# Mutations in a minibinder against a Pseudomonas EF-hand protein

A phenylalanine at the end of a helix, directly followed by another, marked the binding site on the target, an EF-hand domain-containing protein from Pseudomonas. All structures were predicted, and every binding outcome was inferred from them without measurement.

Target sequence: MSKLSATQLERVLADFKSYDTNGDGKLTVAEFSKAVGKFFTPENLERLLAEVNPDKNDRISWKEFLADYEKDLDA

Starting binder, 79 residues: SPPPSKKQYMDFLFIAMVFEGGEKAGISEEDIYDFISEKAKKLPIELLKEAISFIEKMPGDEKTKAEARRILEEAIANN

Folding the sequences together gives this model.
Amino acid sequence: MSKLSATQLERVLADFKSYDTNGDGKLTVAEFSKAVGKFFTPENLERLLAEVNPDKNDRISWKEFLADYEKDLDA
Amino acid sequence: SPPPSKKQYMDFLFIAMVFEGGEKAGISEEDIYDFISEKAKKLPIELLKEAISFIEKMPGDEKTKAEARRILEEAIANN
């Protein structure tokens, strides 16, 4: 059972934090895509965006979906 | 098979981020592999193959890449 500390998670998320220049926990679609795009094929990135930005606006709440992920660990 | 869920996409994302940046984040090699192994068990084959593809594209230590690949391939076999 491997669980990352909050500090380790924060360090892994450094690119998200660097793109969130005003610190409000939200990124534009362009910023989010830049932060995660190297990890996904274009098809999978589109599918992820549909899940995290269902309203299809230019404001993705990256802190909210990460907080949900942390609380939903290990089901 | 059903399309991946949001949670499965997030598990995939964290596998990729922890593999790429875990050492710099201060995560031990053992904990990196344990993290990848735990999350890989929850992924559909589609995303496991994508994770292997991502790892193979990364520059880096071939021993580390080989171990991560082995873990992901094991998860495919057990899926």

The binder's first helix lay across target Phe39, Phe40 and Tyr69. Each trial mutated the running best, initially the starting design, and was compared with it. Mutated residues always belong to the binder.

## Trial 1: p.Gly21Glu + p.Glu50Gln

Gly21, in helix 1, had no steady target contact, and Glu50, in helix 3, grazed target Thr41 and Asn44. Modeling suggested that the binder retained its affinity, and the mutations were not kept. Glu21 found no partner. Gln50 hydrogen-bonded to target Asn44 and the Phe39 backbone, without evident benefit.

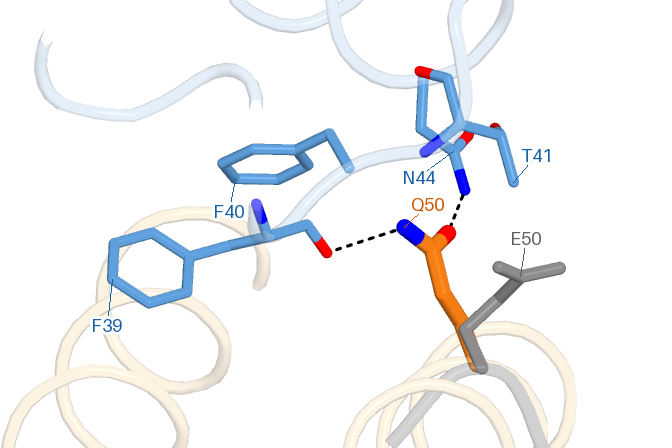
Close-up of p.Glu50Gln near target Phe39, Thr41 and Asn44, with the old side chain gray, the new one orange and target residues blue. In every panel, a dashed line is a polar contact in that particular model; some don't hold up in repeat predictions, and the text doesn't count them.

## Trial 2: p.Glu46Gln + p.Phe54Ile

In helix 3, Glu46 formed a salt bridge with target Arg47, and Phe54 packed against target Phe39. The predicted effect was neither stronger nor weaker binding, and the running best stood. Gln46 lost the bridge, while Ile54 still met Phe39. Neither the charge nor the ring seemed essential.

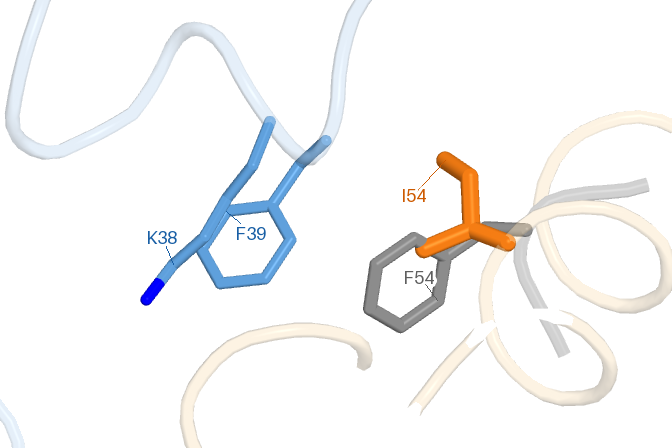
Close-up of p.Phe54Ile with target Lys38 and Phe39.

## Trial 3: p.Phe35Leu + p.Lys42Arg

In helix 2, Phe35 rested on target Leu4, and Lys42 brushed target Asp74. The variant's predicted affinity was maintained, and it was set aside. Arg42 made no steady contact. Leu35 still reached Leu4, so a smaller hydrophobic side chain apparently sufficed.

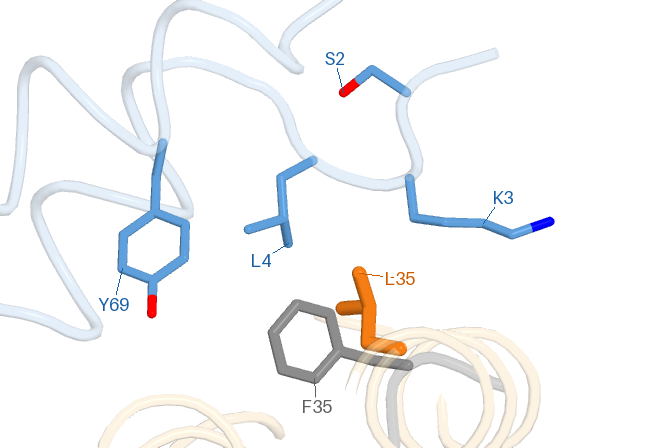
Close-up of p.Phe35Leu with target Leu4 and Tyr69.

## Trial 4: p.Met10Leu + p.Asp31Glu

Met10, in helix 1, lay against target Phe65 and Tyr69, while Asp31, in helix 2, skimmed target Ser2. Modeling suggested that the binder kept its affinity, and neither mutation was adopted. Glu31 only grazed target Gln8. Leu10 met the same rings as methionine, plausibly because the two are similar in size and hydrophobicity.

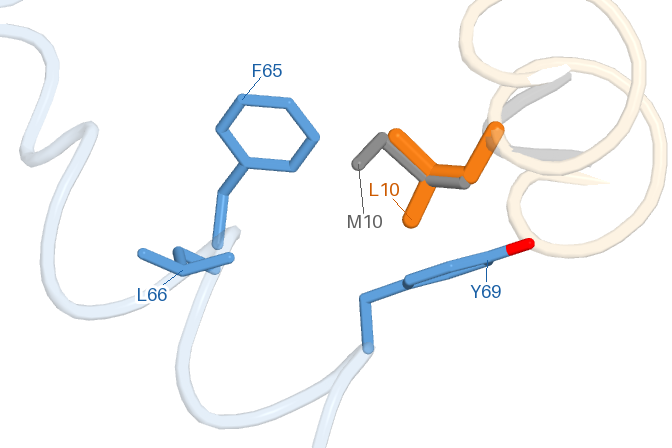
Close-up of p.Met10Leu with target Phe65, Leu66 and Tyr69.

## Trial 5: p.Lys6Trp + p.Asp11Asn + p.Gly26Thr

In helix 1, Lys6 contacted target Glu51, and Asp11 hydrogen-bonded to and lay against target Tyr69. The backbone of loop residue Gly26 hydrogen-bonded to target Gln8. The predicted effect was far weaker binding, and the variant was discarded. It could not be placed reliably on the target. Tryptophan's bulk, the lost charges or a loop strained by replacing glycine could each have been responsible.

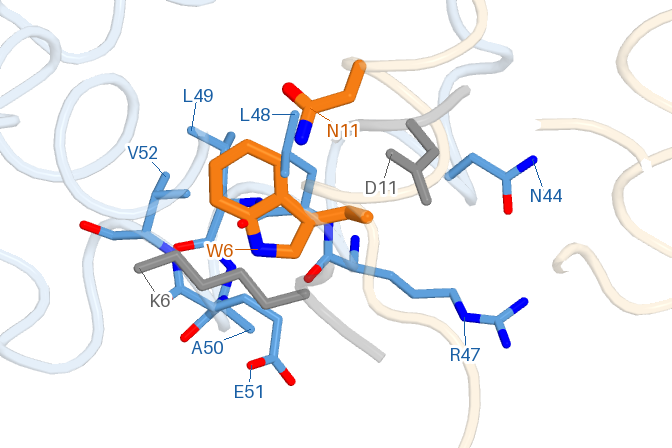
Close-up of p.Lys6Trp + p.Asp11Asn, laid onto the earlier design's pose, with target Arg47, Leu48 and Glu51.

## Trial 6: p.Phe14Leu + p.Phe35Leu

Phe14, in helix 1, nestled among target Leu9, Leu13, Leu66 and Tyr69, and Phe35 touched target Leu4. The variant's computed affinity was maintained, leaving the running best unchanged. Leu14 kept only Tyr69, Leu35 kept Leu4, and binder Asp11 lost its hydrogen bond. New packing of binder Val18 on target Val12 may have compensated.

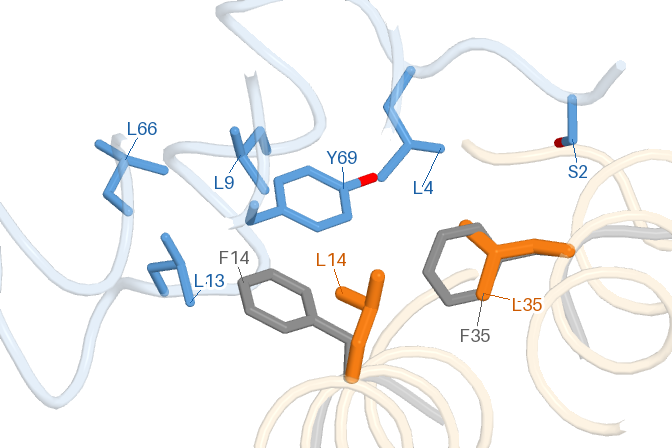
Close-up of p.Phe14Leu + p.Phe35Leu with target Leu4, Leu9, Leu13, Leu66 and Tyr69.

## Trial 7: p.Met10Glu + p.Ala16Phe + p.Leu47Asn

Met10 contacted target Phe65 and Tyr69, and Ala16, further along helix 1, sat against target Phe39. Leu47, in helix 3, brushed target Asn44. Modeling suggested that the binder lost much of its affinity, and the mutations were dropped. No dependable pose emerged. Glu10 may have buried a charge among aromatic rings, Phe16 may have crowded Phe39, or Asn47 may have loosened the binder's fold.

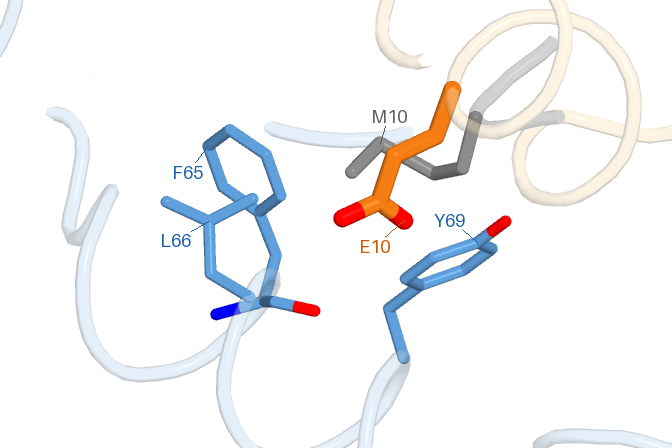
Close-up of p.Met10Glu, laid onto the earlier design's pose, with target Phe65, Leu66 and Tyr69.

## Trial 8: p.Ala25Gly

Ala25, at the end of helix 1, leaned on target Arg11. The expected effect on binding was neutral, and alanine stayed. Gly25 only skimmed target Gln8 and Arg11, suggesting that the methyl group had contributed little.

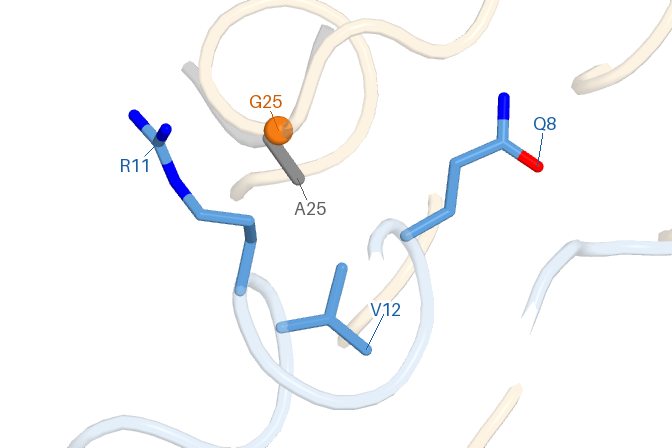
Close-up of p.Ala25Gly with target Gln8, Arg11 and Val12.

## Trial 9: p.Glu20Arg + p.Ala25Phe + p.Leu47Met

Glu20, in helix 1, packed against target Lys38 and Phe39 and formed a salt bridge with the lysine. Ala25 met target Arg11, and Leu47 grazed target Asn44. The variant's predicted affinity decreased, and it was not retained. Phe25 contacted target Arg11 and Val12, and Met47 had no steady partner. Arg20 kept Phe39 but brought a positive charge close to Lys38, making repulsion a plausible, though not isolated, cause.

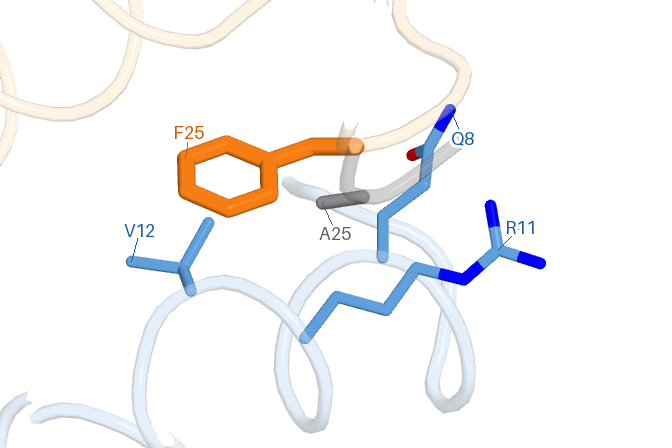
Close-up of p.Ala25Phe with target Gln8, Arg11 and Val12.

## Trial 10: p.Met10Leu + p.Glu20Ala

Met10 lay on target Phe65 and Tyr69, and Glu20 engaged target Lys38 and Phe39. Modeling suggested that the binder retained its affinity, and the running best stood. Leu10 preserved its packing, while Ala20 merely brushed Phe39. The salt bridge thus seemed dispensable, so its loss alone probably did not explain trial 9.

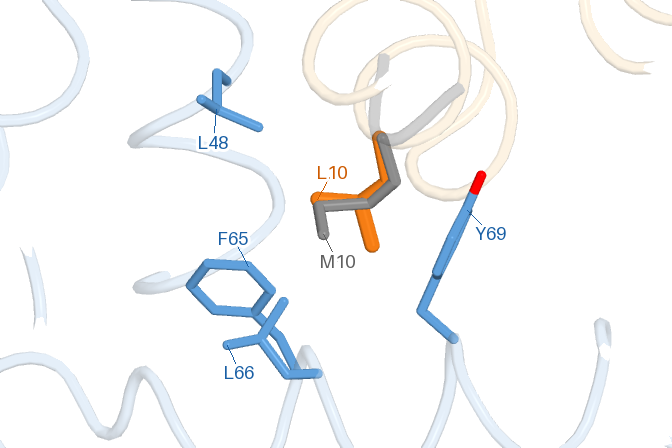
Close-up of p.Met10Leu with target Leu48, Phe65 and Tyr69.

## Trial 11: p.Lys42Pro + p.Glu50Arg

Lys42 lightly touched target Asp74, as Glu50 did target Thr41 and Asn44. The computed effect was neither stronger nor weaker binding, and the pair was left behind. Pro42 made no steady contact. Arg50 packed against target Thr41 and hydrogen-bonded to the Phe39 backbone, so this polar edge appeared to accept either charge.

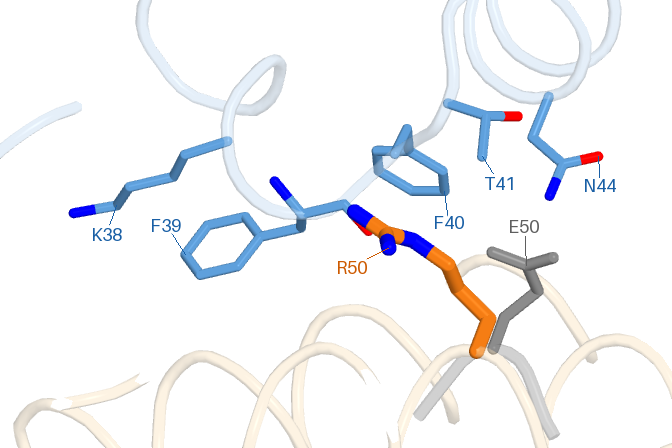
Close-up of p.Glu50Arg with target Phe39, Thr41 and Asn44.

## Trial 12: p.Glu50Gln + p.Phe54Ala

Glu50 skimmed target Thr41 and Asn44, and Phe54, a helical turn away, rested on target Phe39. The variant's predicted affinity increased, and it became the running best. Gln50 packed against target Phe40 and hydrogen-bonded to the Thr41 backbone, while Ala54 still met Phe39. Gln50 had brought no gain in trial 1, so the smaller residue at 54, alone or with the glutamine, may have let helix 3 settle better.

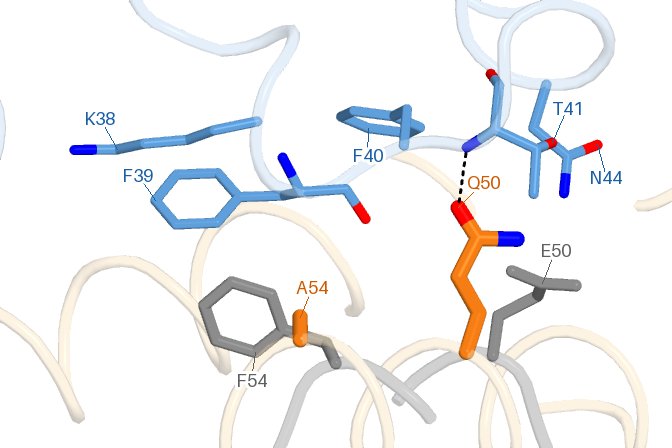
Close-up of p.Glu50Gln + p.Phe54Ala with target Phe39, Phe40, Thr41 and Asn44.

## Trial 13: p.Phe12Asp

Phe12, in helix 1, packed against target Phe39 and Phe40. Modeling suggested a large loss of affinity, and the mutation was rejected. The variant had no trustworthy pose. A carboxylate facing these rings would probably have shed water without finding a polar partner.

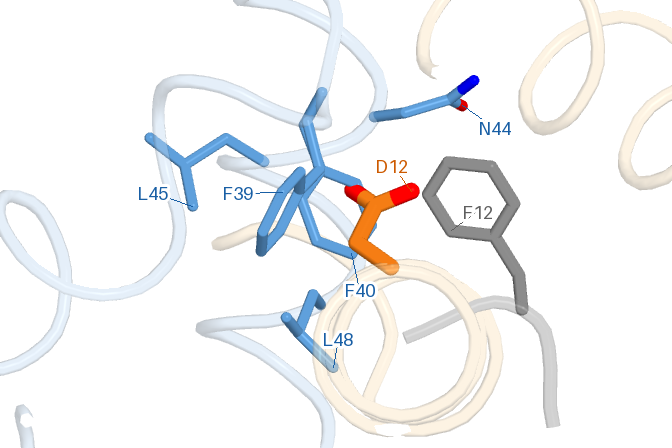
Close-up of p.Phe12Asp, laid onto the earlier design's pose, with target Phe39, Phe40 and Leu48.

## Trial 14: p.Tyr9Leu + p.Phe14Met + p.Gly21Glu

Along helix 1, Tyr9 contacted target Asn44, Arg47 and Leu48, hydrogen-bonding to the asparagine. Phe14 met target Leu9, Leu13, Phe65, Leu66 and Tyr69, and Gly21 grazed target Val12. The predicted effect was stronger binding, and all three mutations were carried forward. Binder Leu9 kept the tyrosine's packing, and binder Gln50 now hydrogen-bonded to Asn44. Met14 retained target Leu13, Phe65 and Tyr69, and Glu21 packed on Val12. Slimmer, nonaromatic side chains may have seated the helix better, but no mutation was isolated.

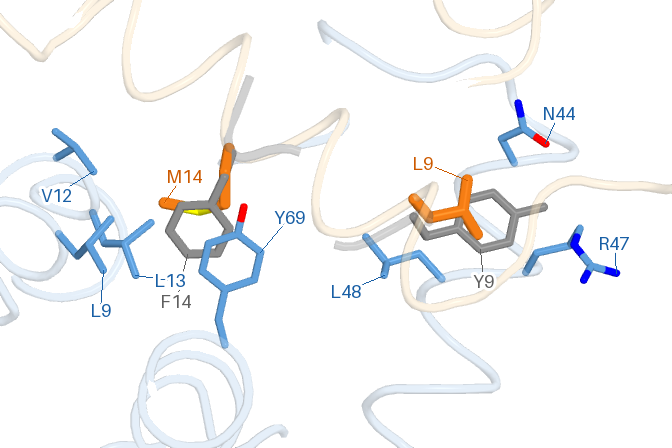
Close-up of p.Tyr9Leu + p.Phe14Met with target Leu13, Asn44, Arg47, Leu48 and Tyr69.

## Trial 15: p.Phe12Ala

Phe12 still lay against target Phe39 and Phe40. The variant's computed affinity increased, and it replaced the running best. Ala12 made no steady target contact, while binder Glu46 regained a salt bridge with target Arg47. Its own contacts did not explain the gain, although alanine may have relieved crowding or favored the helix. The loss with aspartate therefore probably reflected its charge more than the missing ring.

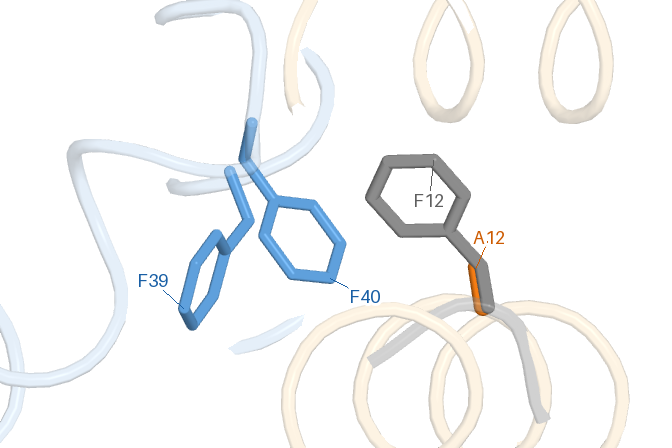
Close-up of p.Phe12Ala with target Phe39 and Phe40.

## Trial 16: p.Pro3Tyr + p.Lys7Ile

Pro3, in the N-terminal loop, brushed target Arg47, and Lys7, in helix 1, grazed target Asp72. Modeling suggested that the binder gained affinity, and both mutations were kept. Tyr3 packed against Arg47 and Ile7 against Asp72, and binder Ala12 now reached target Phe40. Aromatic rings pair well with arginine, but either firmer contact could have supplied the gain.

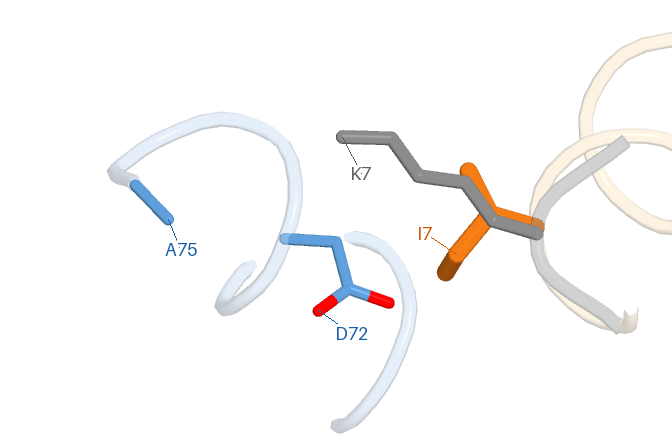
Close-up of p.Lys7Ile with target Asp72 and Ala75.

## Trial 17: p.Pro4Tyr + p.Met14Tyr

Loop residue Pro4 rested on target Arg47, and Met14 on target Leu13 and Tyr69. The predicted effect was neither stronger nor weaker binding, and the running best stood. Tyr4 added target Asn44, and Tyr14 added target Leu9, Val12 and Phe65, hydrogen-bonding to the Leu9 backbone. Binder Leu9 lost its contact with Asn44, and binder Glu46 its salt bridge, which may have offset these additions.

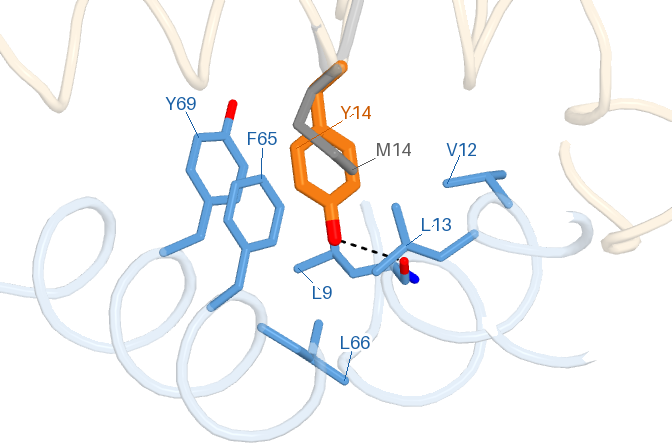
Close-up of p.Met14Tyr with target Leu9, Val12, Leu13, Phe65 and Tyr69.

## The resulting design

The overall best came from trial 16 and carried p.Pro3Tyr + p.Lys7Ile + p.Tyr9Leu + p.Phe12Ala + p.Phe14Met + p.Gly21Glu + p.Glu50Gln + p.Phe54Ala. It was predicted to bind far better than the starting design, with a confidently modeled interface.

Final sequence: SPYPSKIQLMDALMIAMVFEEGEKAGISEEDIYDFISEKAKKLPIELLKQAISAIEKMPGDEKTKAEARRILEEAIANN

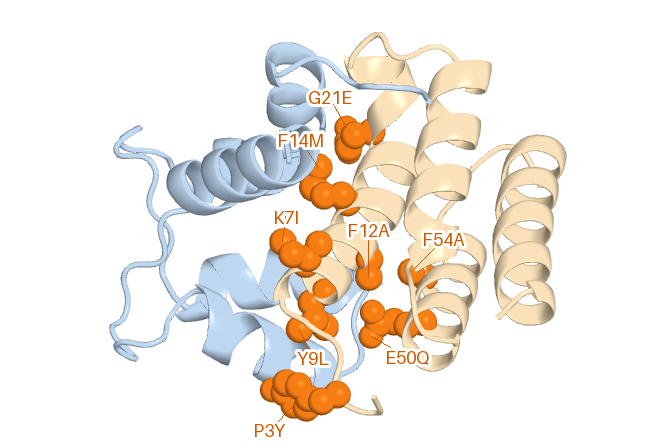
The whole final complex, with the target pale blue, the binder pale orange and side chains that differ from the start as orange spheres.

## What the predictions favored

The predictions favored a hydrophobic face on helix 1 built from modest side chains. Binder Leu13, Ala16 and Met17 surrounded target Phe39, and binder Leu9 met target Asn44, Arg47 and Leu48. Position 10 accepted methionine or leucine against target Phe65 and Tyr69. Position 14 held methionine beside target Leu13 and Tyr69, although leucine and aromatic rings were tolerated. Near the target's paired phenylalanines, alanine was preferred to phenylalanine at 12 and, alongside a hydrogen-bonding Gln50, at 54.

At the rim, tyrosine at 3 and isoleucine at 7 were favored together, while the salt bridges from 20 and 46 appeared optional. The clearest thing to avoid was aspartate at 12. Glutamate at 10, bulky residues at 6, 16 or 25, arginine at 20, and changes to Asp11, Gly26 or Leu47 also merited caution, although each appeared only in combinations predicted to weaken binding.